# Designing a minibinder for TssJ

The target is TssJ, a lipoprotein of the bacterial type VI secretion system.

Target sequence: MGWFLSLCLLVAGCATDRRSMLSAQNSEASLEERWGIKVLSIRLSAEGHMIDFRYRVLDPEKAVPLFDRNIKPYLVDEATGAMFTVPEPPKIGALRNTRKPQSERNYFILFANPGRYMQKGKSVTVVVGDFRAEHLVVE

Starting binder sequence: SKIEALIPELMFDYLILQELKEMLKEAKANPDDDDNSAEEIEELEKMVEDMEKEMQELIKELEKEMQDDDQ

Co-folded model of the target and the binder:
Amino acid sequence: MGWFLSLCLLVAGCATDRRSMLSAQNSEASLEERWGIKVLSIRLSAEGHMIDFRYRVLDPEKAVPLFDRNIKPYLVDEATGAMFTVPEPPKIGALRNTRKPQSERNYFILFANPGRYMQKGKSVTVVVGDFRAEHLVVE
Amino acid sequence: SKIEALIPELMFDYLILQELKEMLKEAKANPDDDDNSAEEIEELEKMVEDMEKEMQELIKELEKEMQDDDQ
Repeated sequence: MGWFLSLCLLVAGCATDRRSMLSAQNSEASLEERWGIKVLSIRLSAEGHMIDFRYRVLDPEKAVPLFDRNIKPYLVDEATGAMFTVPEPPKIGALRNTRKPQSERNYFILFANPGRYMQKGKSVTVVVGDFRAEHLVVE
Repeated sequence: SKIEALIPELMFDYLILQELKEMLKEAKANPDDDDNSAEEIEELEKMVEDMEKEMQELIKELEKEMQDDDQ
């Protein structure tokens, strides 16, 4: 009795949790509702040596965590788990916007692409603390 | 050596600078946004200026290391 109930809960929990997480994190409405942003693009730039993530802030209060200087963004190649970071030149700091977000404004995060490992057509996730924009296809 | 470390750093900084300049050019080409576009342009201009200053400092450091190598 108890062993069967535990097995059913584990199976149901894993399947539902995975489907729910992917659906919520991938939906444009979920990003807008929870984080107040809309993804504009993710593209190779600088002759393939960088990856340019662009987004628009719709609700600045919800978007504040994406601008926290203490949170380091990273990009994940979903197929390999490879991680790509934001360059931080000493005089500039991280190549991302960290000023107070404003409504209806476009912002960016630039990731380094060493050896041009990331290529067009790959599926990636942008991560900023708890923020996750998943299943983005690099242009 | 110190020179061997500085050259790749300078080359990467040059690449970043060119990317920031291209982003700035794109922002200026689409000026239909009022205050929002102006703030984006101002931030990119600041980043370009700061990157140019960083590169100038790296160039000076490289020149110094090349002189010290002759010693």

Every structure and binding outcome described here comes from computational prediction, not from measurement.

## 1. F12I and M51E

Do the binder mutations F12I and M51E give TssJ a stronger partner than the template, the best design so far and here the starting sequence?

No, a weaker one is predicted. In the binder's first helix, F12 rests against the target's P87, while the smaller isoleucine finds no lasting contact. In the second helix, M51 lies against the target's P89 and I92, but glutamate keeps only I92. Binder E54 also loses its hold on the target's P89 and K91 backbone. Both mutations plausibly weaken the cover over this proline-rich loop, though their shares cannot be separated.

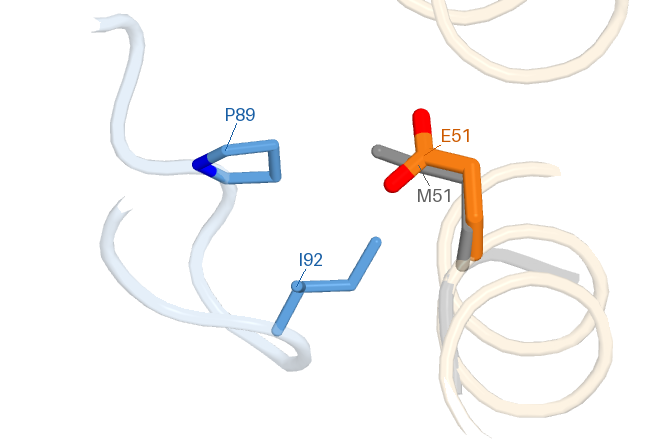
M51E beside the target's P89 and I92, with the old side chain gray, the new one orange and target residues blue. Only one of the repeated predictions is pictured each time, with dashes for its possible hydrogen bonds; the text goes by what most predictions agree on, which may be fewer bonds.

## 2. E26K and E40D

With E26K and E40D, is binding tightened or loosened?

Loosened, by the look of the prediction. E26, in the first helix, forms a salt bridge with the target's R54, which a positively charged lysine cannot replace. Position 40 only grazes the target's R105 with either acid. Nearby contacts rearrange, but the lost salt bridge is the likeliest cause.

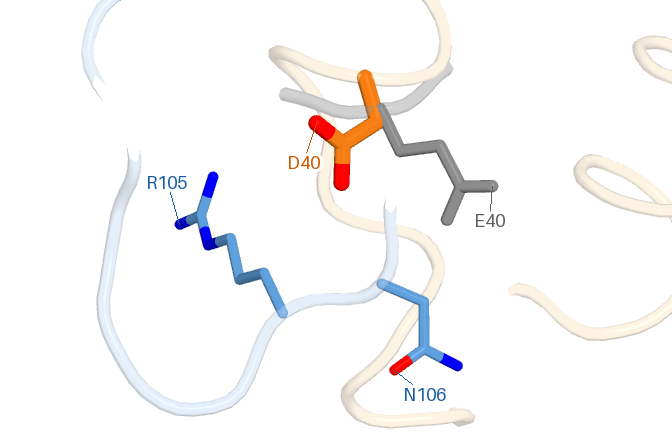
E40D near the target's R105 and N106.

## 3. E43D

Is the E43D design an improvement or a regression in binding?

Neither; it is predicted to perform on par, and the template stays. In the second helix, E43 hydrogen-bonds to the target's N97. The shorter aspartate instead forms a salt bridge with the target's R99, apparently an even trade. Either acid seems to suit this polar loop.

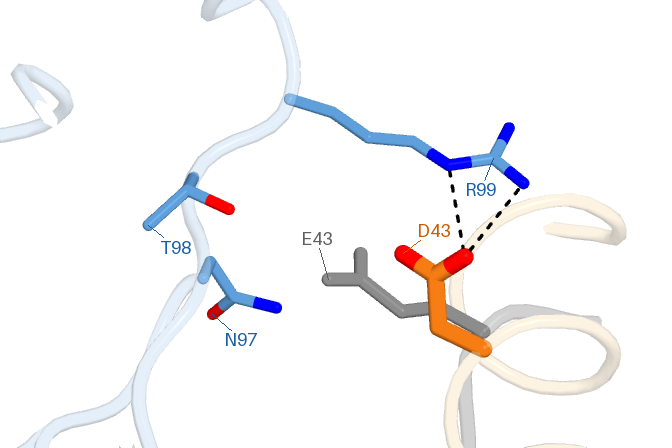
E43D beside the target's N97, T98 and R99.

## 4. F12R and L15P

Where does the design with F12R and L15P stand relative to the template?

Far behind in predicted binding. In the template, F12 and L15 lean on the target's P87 and H49, respectively. The mutant cannot be placed reliably on TssJ, so its contacts are unknown. Arginine brings charge to a nonpolar contact and proline tends to break helices, so either could be responsible.

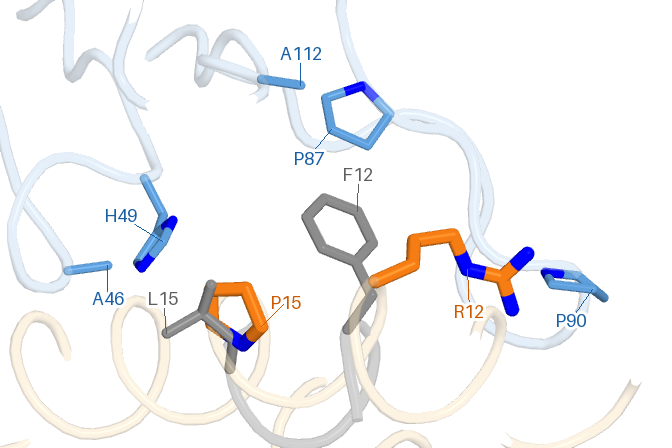
L15P and F12R with the target's A46, H49, P87, P90 and A112.

## 5. E40Q and K53Q

Is binding worse or better with E40Q and K53Q?

Neither; it is computed to be about the same, so neither mutation is kept. Where E40 only brushes the target's R105, glutamine hydrogen-bonds to N97 and touches Y107, though binder E39 stops packing against R105. Position 53 lies against the target's K91 as either lysine or glutamine. These second-helix charges appear dispensable, at least when removed together.

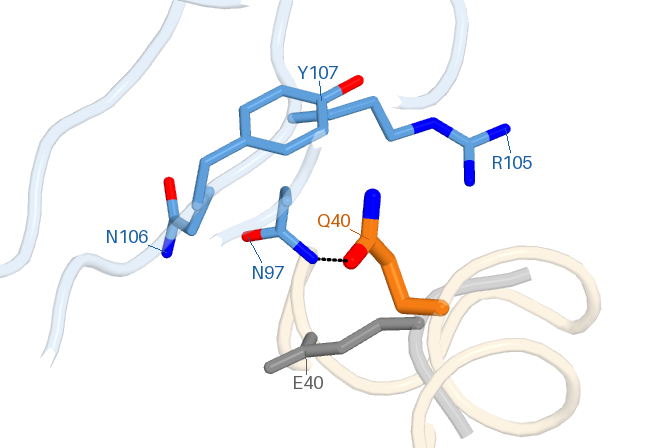
E40Q among the target's N97, R105, N106 and Y107.

## 6. L44M and E54Y

Do L44M and E54Y give TssJ a stronger partner?

No, an equivalent one is expected, and the template is unchanged. Methionine at 44 meets the target's F108, as leucine does. E54 lies along the target's P89, P90 and K91 and hydrogen-bonds to the K91 backbone, whereas tyrosine rests on P90 and I92. Elsewhere, binder E39 loses its salt bridge to the target's R105 while binder D35 gains one to R56. The gains and losses may cancel.

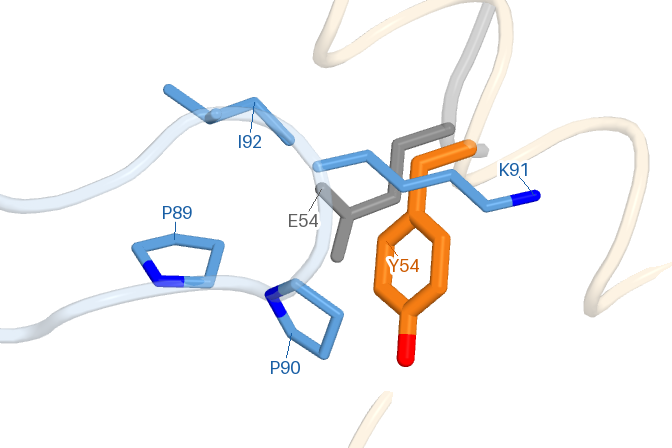
E54Y against the target's P89, P90, K91 and I92.

## 7. K46E and E54Y

With K46E and E54Y, does binding tighten or loosen?

It tightens in the prediction, and this design becomes the template. K46, in the second helix, has no stable partner, but glutamate forms a salt bridge with the target's R99. Tyrosine again trades the backbone hydrogen bond of E54 for nonpolar contact with the target's P90 and I92. Since E54Y brings no net gain alongside L44M, the charge reversal is a tempting explanation, but neither mutation is tested alone.

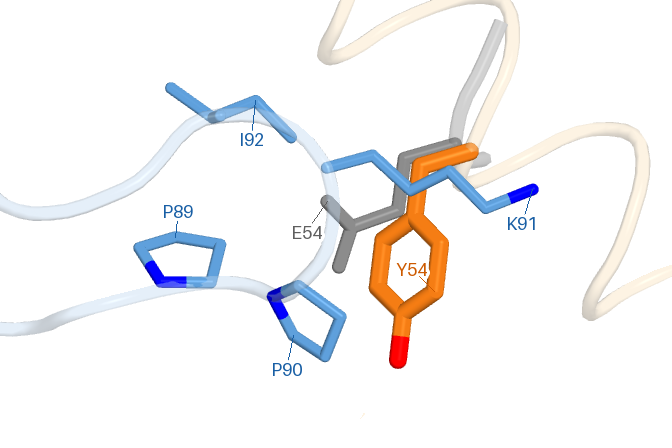
E54Y with the target's loop residues P89 to I92.

## 8. E9M and M23Y

Is the design with E9M and M23Y an improvement or a regression?

A large regression in predicted binding. E9 scarcely reaches the target's P90, and methionine there holds nothing. M23, in the first helix, sits on the target's strand residues F108 and L110. Tyrosine keeps both, reaches R54 and hydrogen-bonds to D52, yet binder E19 loses its contacts with the target's S45 and M50. The bulky ring may disturb the seating of the helix, so added contacts need not mean a better fit.

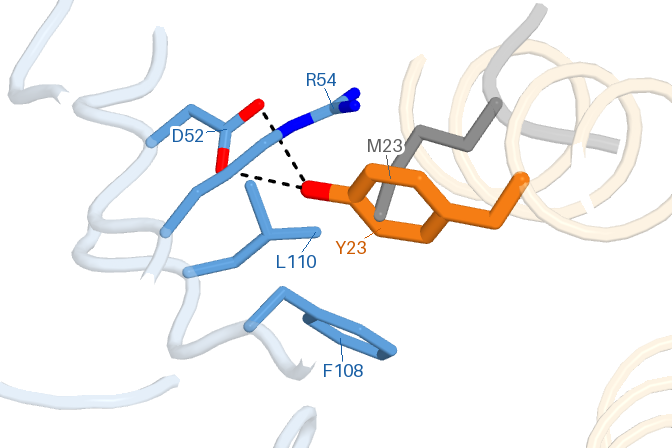
M23Y among the target's D52, R54, F108 and L110.

## 9. E9K and D32R

Where do E9K and D32R place the design relative to the template?

Level with it in predicted binding, so both are dropped. Lysine gives up the faint contact of E9 with the target's P90. D32, in the loop between the binder's helices, just skims the target's N106, while arginine lands near the like-charged R56. Any repulsion may be offset by new contacts from binder E40 to N106, or may matter little at the edge of the interface.

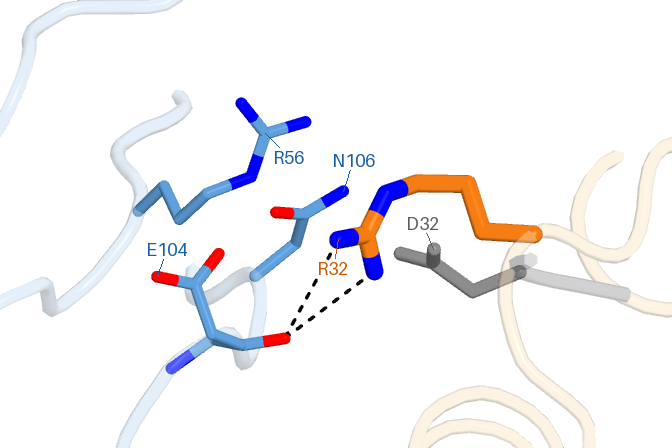
D32R near the target's R56, E104 and N106.

## 10. M23Q

Is binding worse or better with M23Q?

Much worse, according to the prediction, which yields no trustworthy bound arrangement. Glutamine is close to methionine in size, but its polar amide is a poor match for the target's F108 and L110, where M23 sits. Taken with the tyrosine design, this suggests that the site needs a side chain that is both nonpolar and slender.

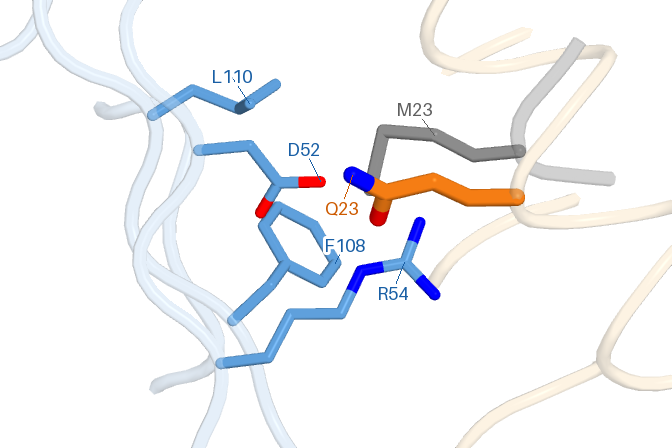
M23Q with the target's D52, R54, F108 and L110.

## 11. E43Q and Y54S

Do E43Q and Y54S make the binder a stronger partner for TssJ?

No, a far weaker one is predicted, with no dependable placement on the target. In the template, E43 engages the target's N97 and R99, and Y54 covers its P90 and I92. Glutamine removes a negative charge beside an arginine, and serine is probably too small to replace the ring. Either loss, or both, could explain the result.

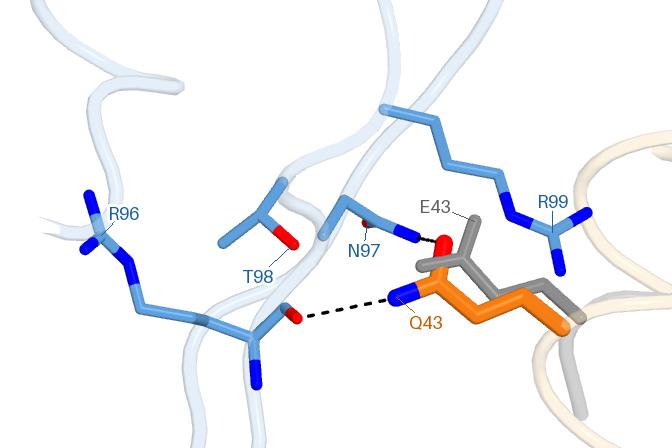
E43Q with the target's R96, N97, T98 and R99.

## 12. F12M and E57L

With F12M and E57L, is binding tightened or loosened?

Loosened, as modelled. F12 touches the target's M50 and P87 in this template, but methionine settles on neither. Leucine at 57, in the second helix, forfeits the glutamate's salt bridge with the target's K91 and gains nothing. The blame cannot be divided, although methionine, like isoleucine earlier, fails to reproduce the phenylalanine's contact.

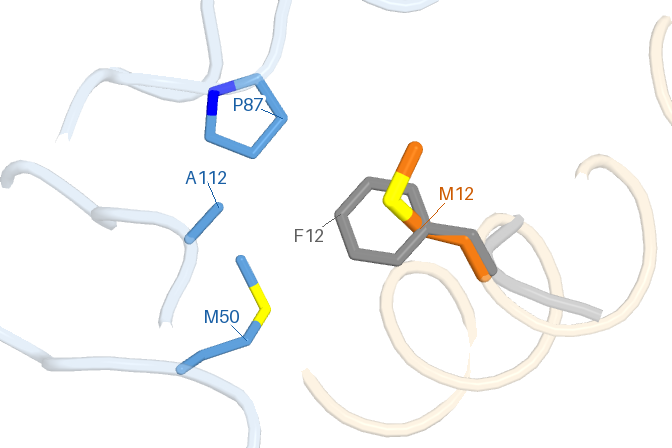
F12M near the target's M50, P87 and A112.

## 13. L15A

Is the L15A design an improvement or a regression?

A large regression is predicted. L15 presses against the target's H49, whereas alanine only just reaches A46. Binder N36 also loses a hydrogen bond to the target's E104 backbone. Alanine favors helices, so the lost nonpolar bulk is a likelier cause than a broken helix. The proline tried earlier would also lack leucine's reach.

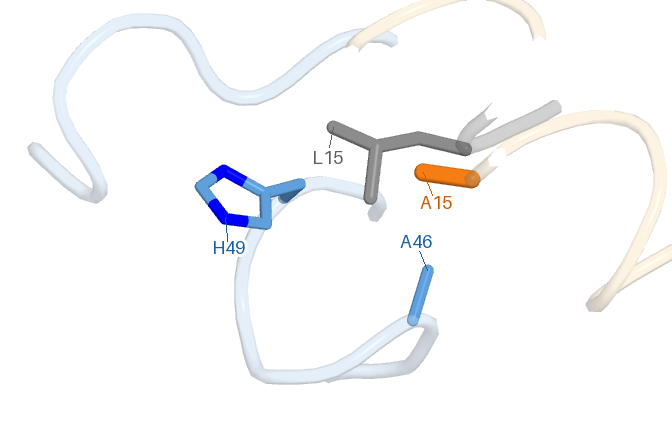
L15A beside the target's A46 and H49.

## 14. D32L and E43R

Where does the design with D32L and E43R stand against the template?

Behind it in predicted binding. Leucine loses the marginal contact of D32 with the target's N106. Arginine at 43 gives up the hydrogen bond to the target's N97 and sets a positive charge beside its R99. That repulsion is the more plausible cause, and it fits the tolerance for aspartate at 43.

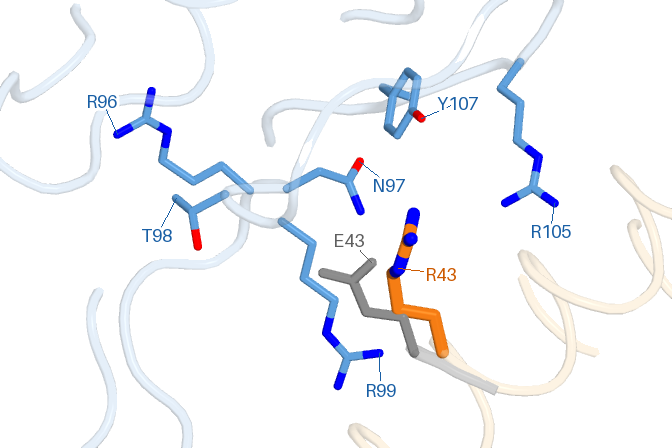
E43R among the target's R96 to R99, R105 and Y107.

## 15. D32Q

Is binding worse or better with D32Q?

Neither; it is predicted to be essentially unchanged, and D32 stays. Aspartate grazes the target's N106, and glutamine grazes both N106 and R56. This loop position seems to contribute little, which supports reading the previous loss as mainly due to E43R.

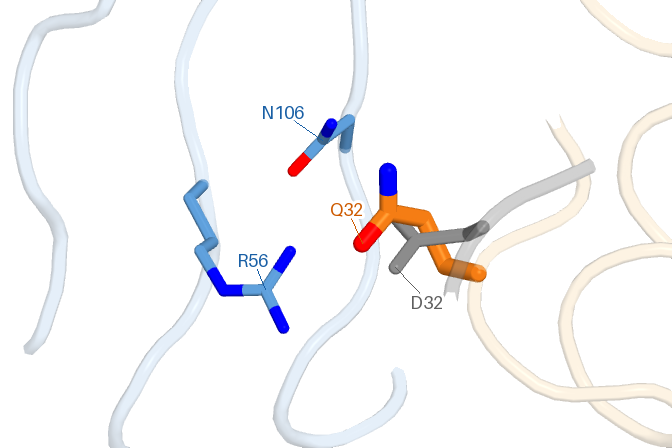
D32Q near the target's R56 and N106.

## 16. E19H

Does E19H give TssJ a stronger partner than the template?

Yes, a stronger one is predicted, and it becomes the new template. E19, in the first helix, hydrogen-bonds to the target's S45 and A46 backbone and touches M50 and L110, but its charge sits close to the target's acidic D52. Histidine keeps S45 and L110, lets go of A46 and M50, and hydrogen-bonds to D52. Turning a repulsion into a hydrogen bond probably explains the gain.

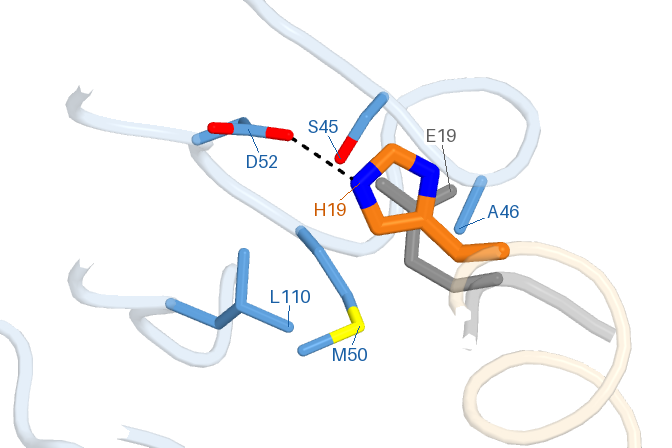
E19H among the target's S45, A46, M50, D52 and L110.

## 17. Y14K and M47F

With Y14K and M47F, is binding tightened or loosened?

Tightened, by the look of the model, and both mutations are kept. Position 14 has no persistent target contact as tyrosine or lysine. M47, in the second helix, lies on the target's L95 and F108. Phenylalanine keeps both and adds I92, which binder D50 no longer touches. Fuller coverage of this hydrophobic patch is the likely benefit, though a contribution from Y14K cannot be excluded.

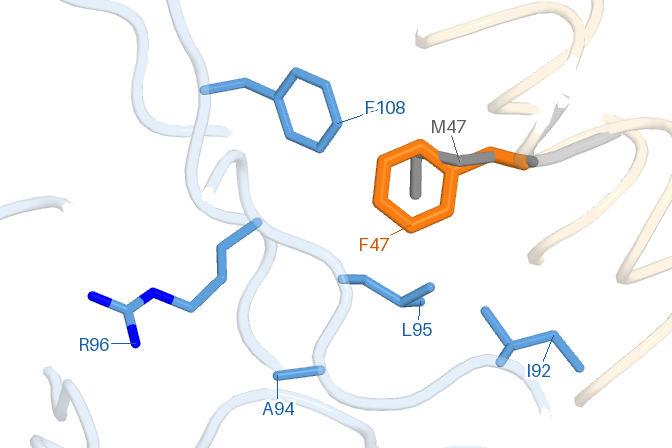
M47F among the target's I92, A94, L95, R96 and F108.

## What TssJ wants from a binder

The best design overall comes from design 17 and carries Y14K, E19H, K46E, M47F and E54Y. It is predicted to bind far better than the starting sequence, with a confidently modelled interface.

Final binder sequence: SKIEALIPELMFDKLILQHLKEMLKEAKANPDDDDNSAEEIEELEEFVEDMEKYMQELIKELEKEMQDDDQ

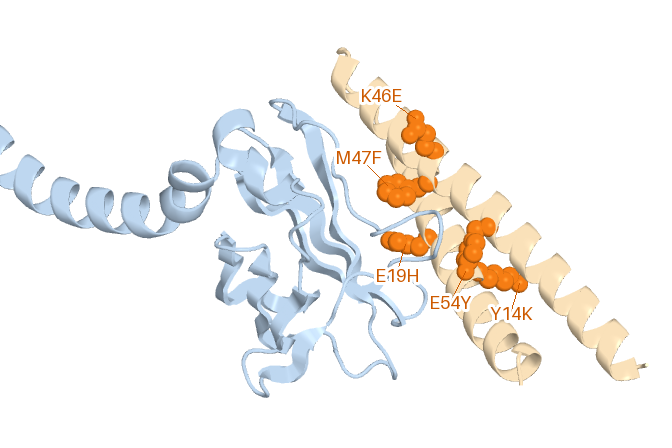
The final complex, with the target pale blue, the binder pale orange and side chains that differ from the start as orange spheres.

The predictions favor a nonpolar core shared by both binder helices. In the first, F12 meets the target's P87, L15 meets H49, I16 meets M50 and L95, and M23 meets F108 and L110. Positions 15 and 23 have the clearest support from single mutations: leucine's bulk at one, and a slim hydrophobic chain at the other. In the second helix, L44, F47, M51 and Y54 cover the target's F108, L95, I92, P89 and P90, with room for aromatic rings at 47 and 54.

Around that core, the predictions favor polar groups that complement the target. Histidine at 19 offers a hydrogen bond to the target's acidic D52. Binder acids face target bases: E26 pairs with R54, E39 with R105, E43 and E46 with R99, and E57 with K91. Binder positions 32, 40 and 53 appear more forgiving.

The changes to avoid, on these predictions, are shrinking L15, putting a polar or bulky residue at 23, and keeping an acid at 19 beside the target's D52. On the weaker evidence of paired mutations, it is also best to avoid replacing F12, introducing proline into the first helix, placing glutamate at 51 or serine at 54, and putting positive charge at 26 or 43.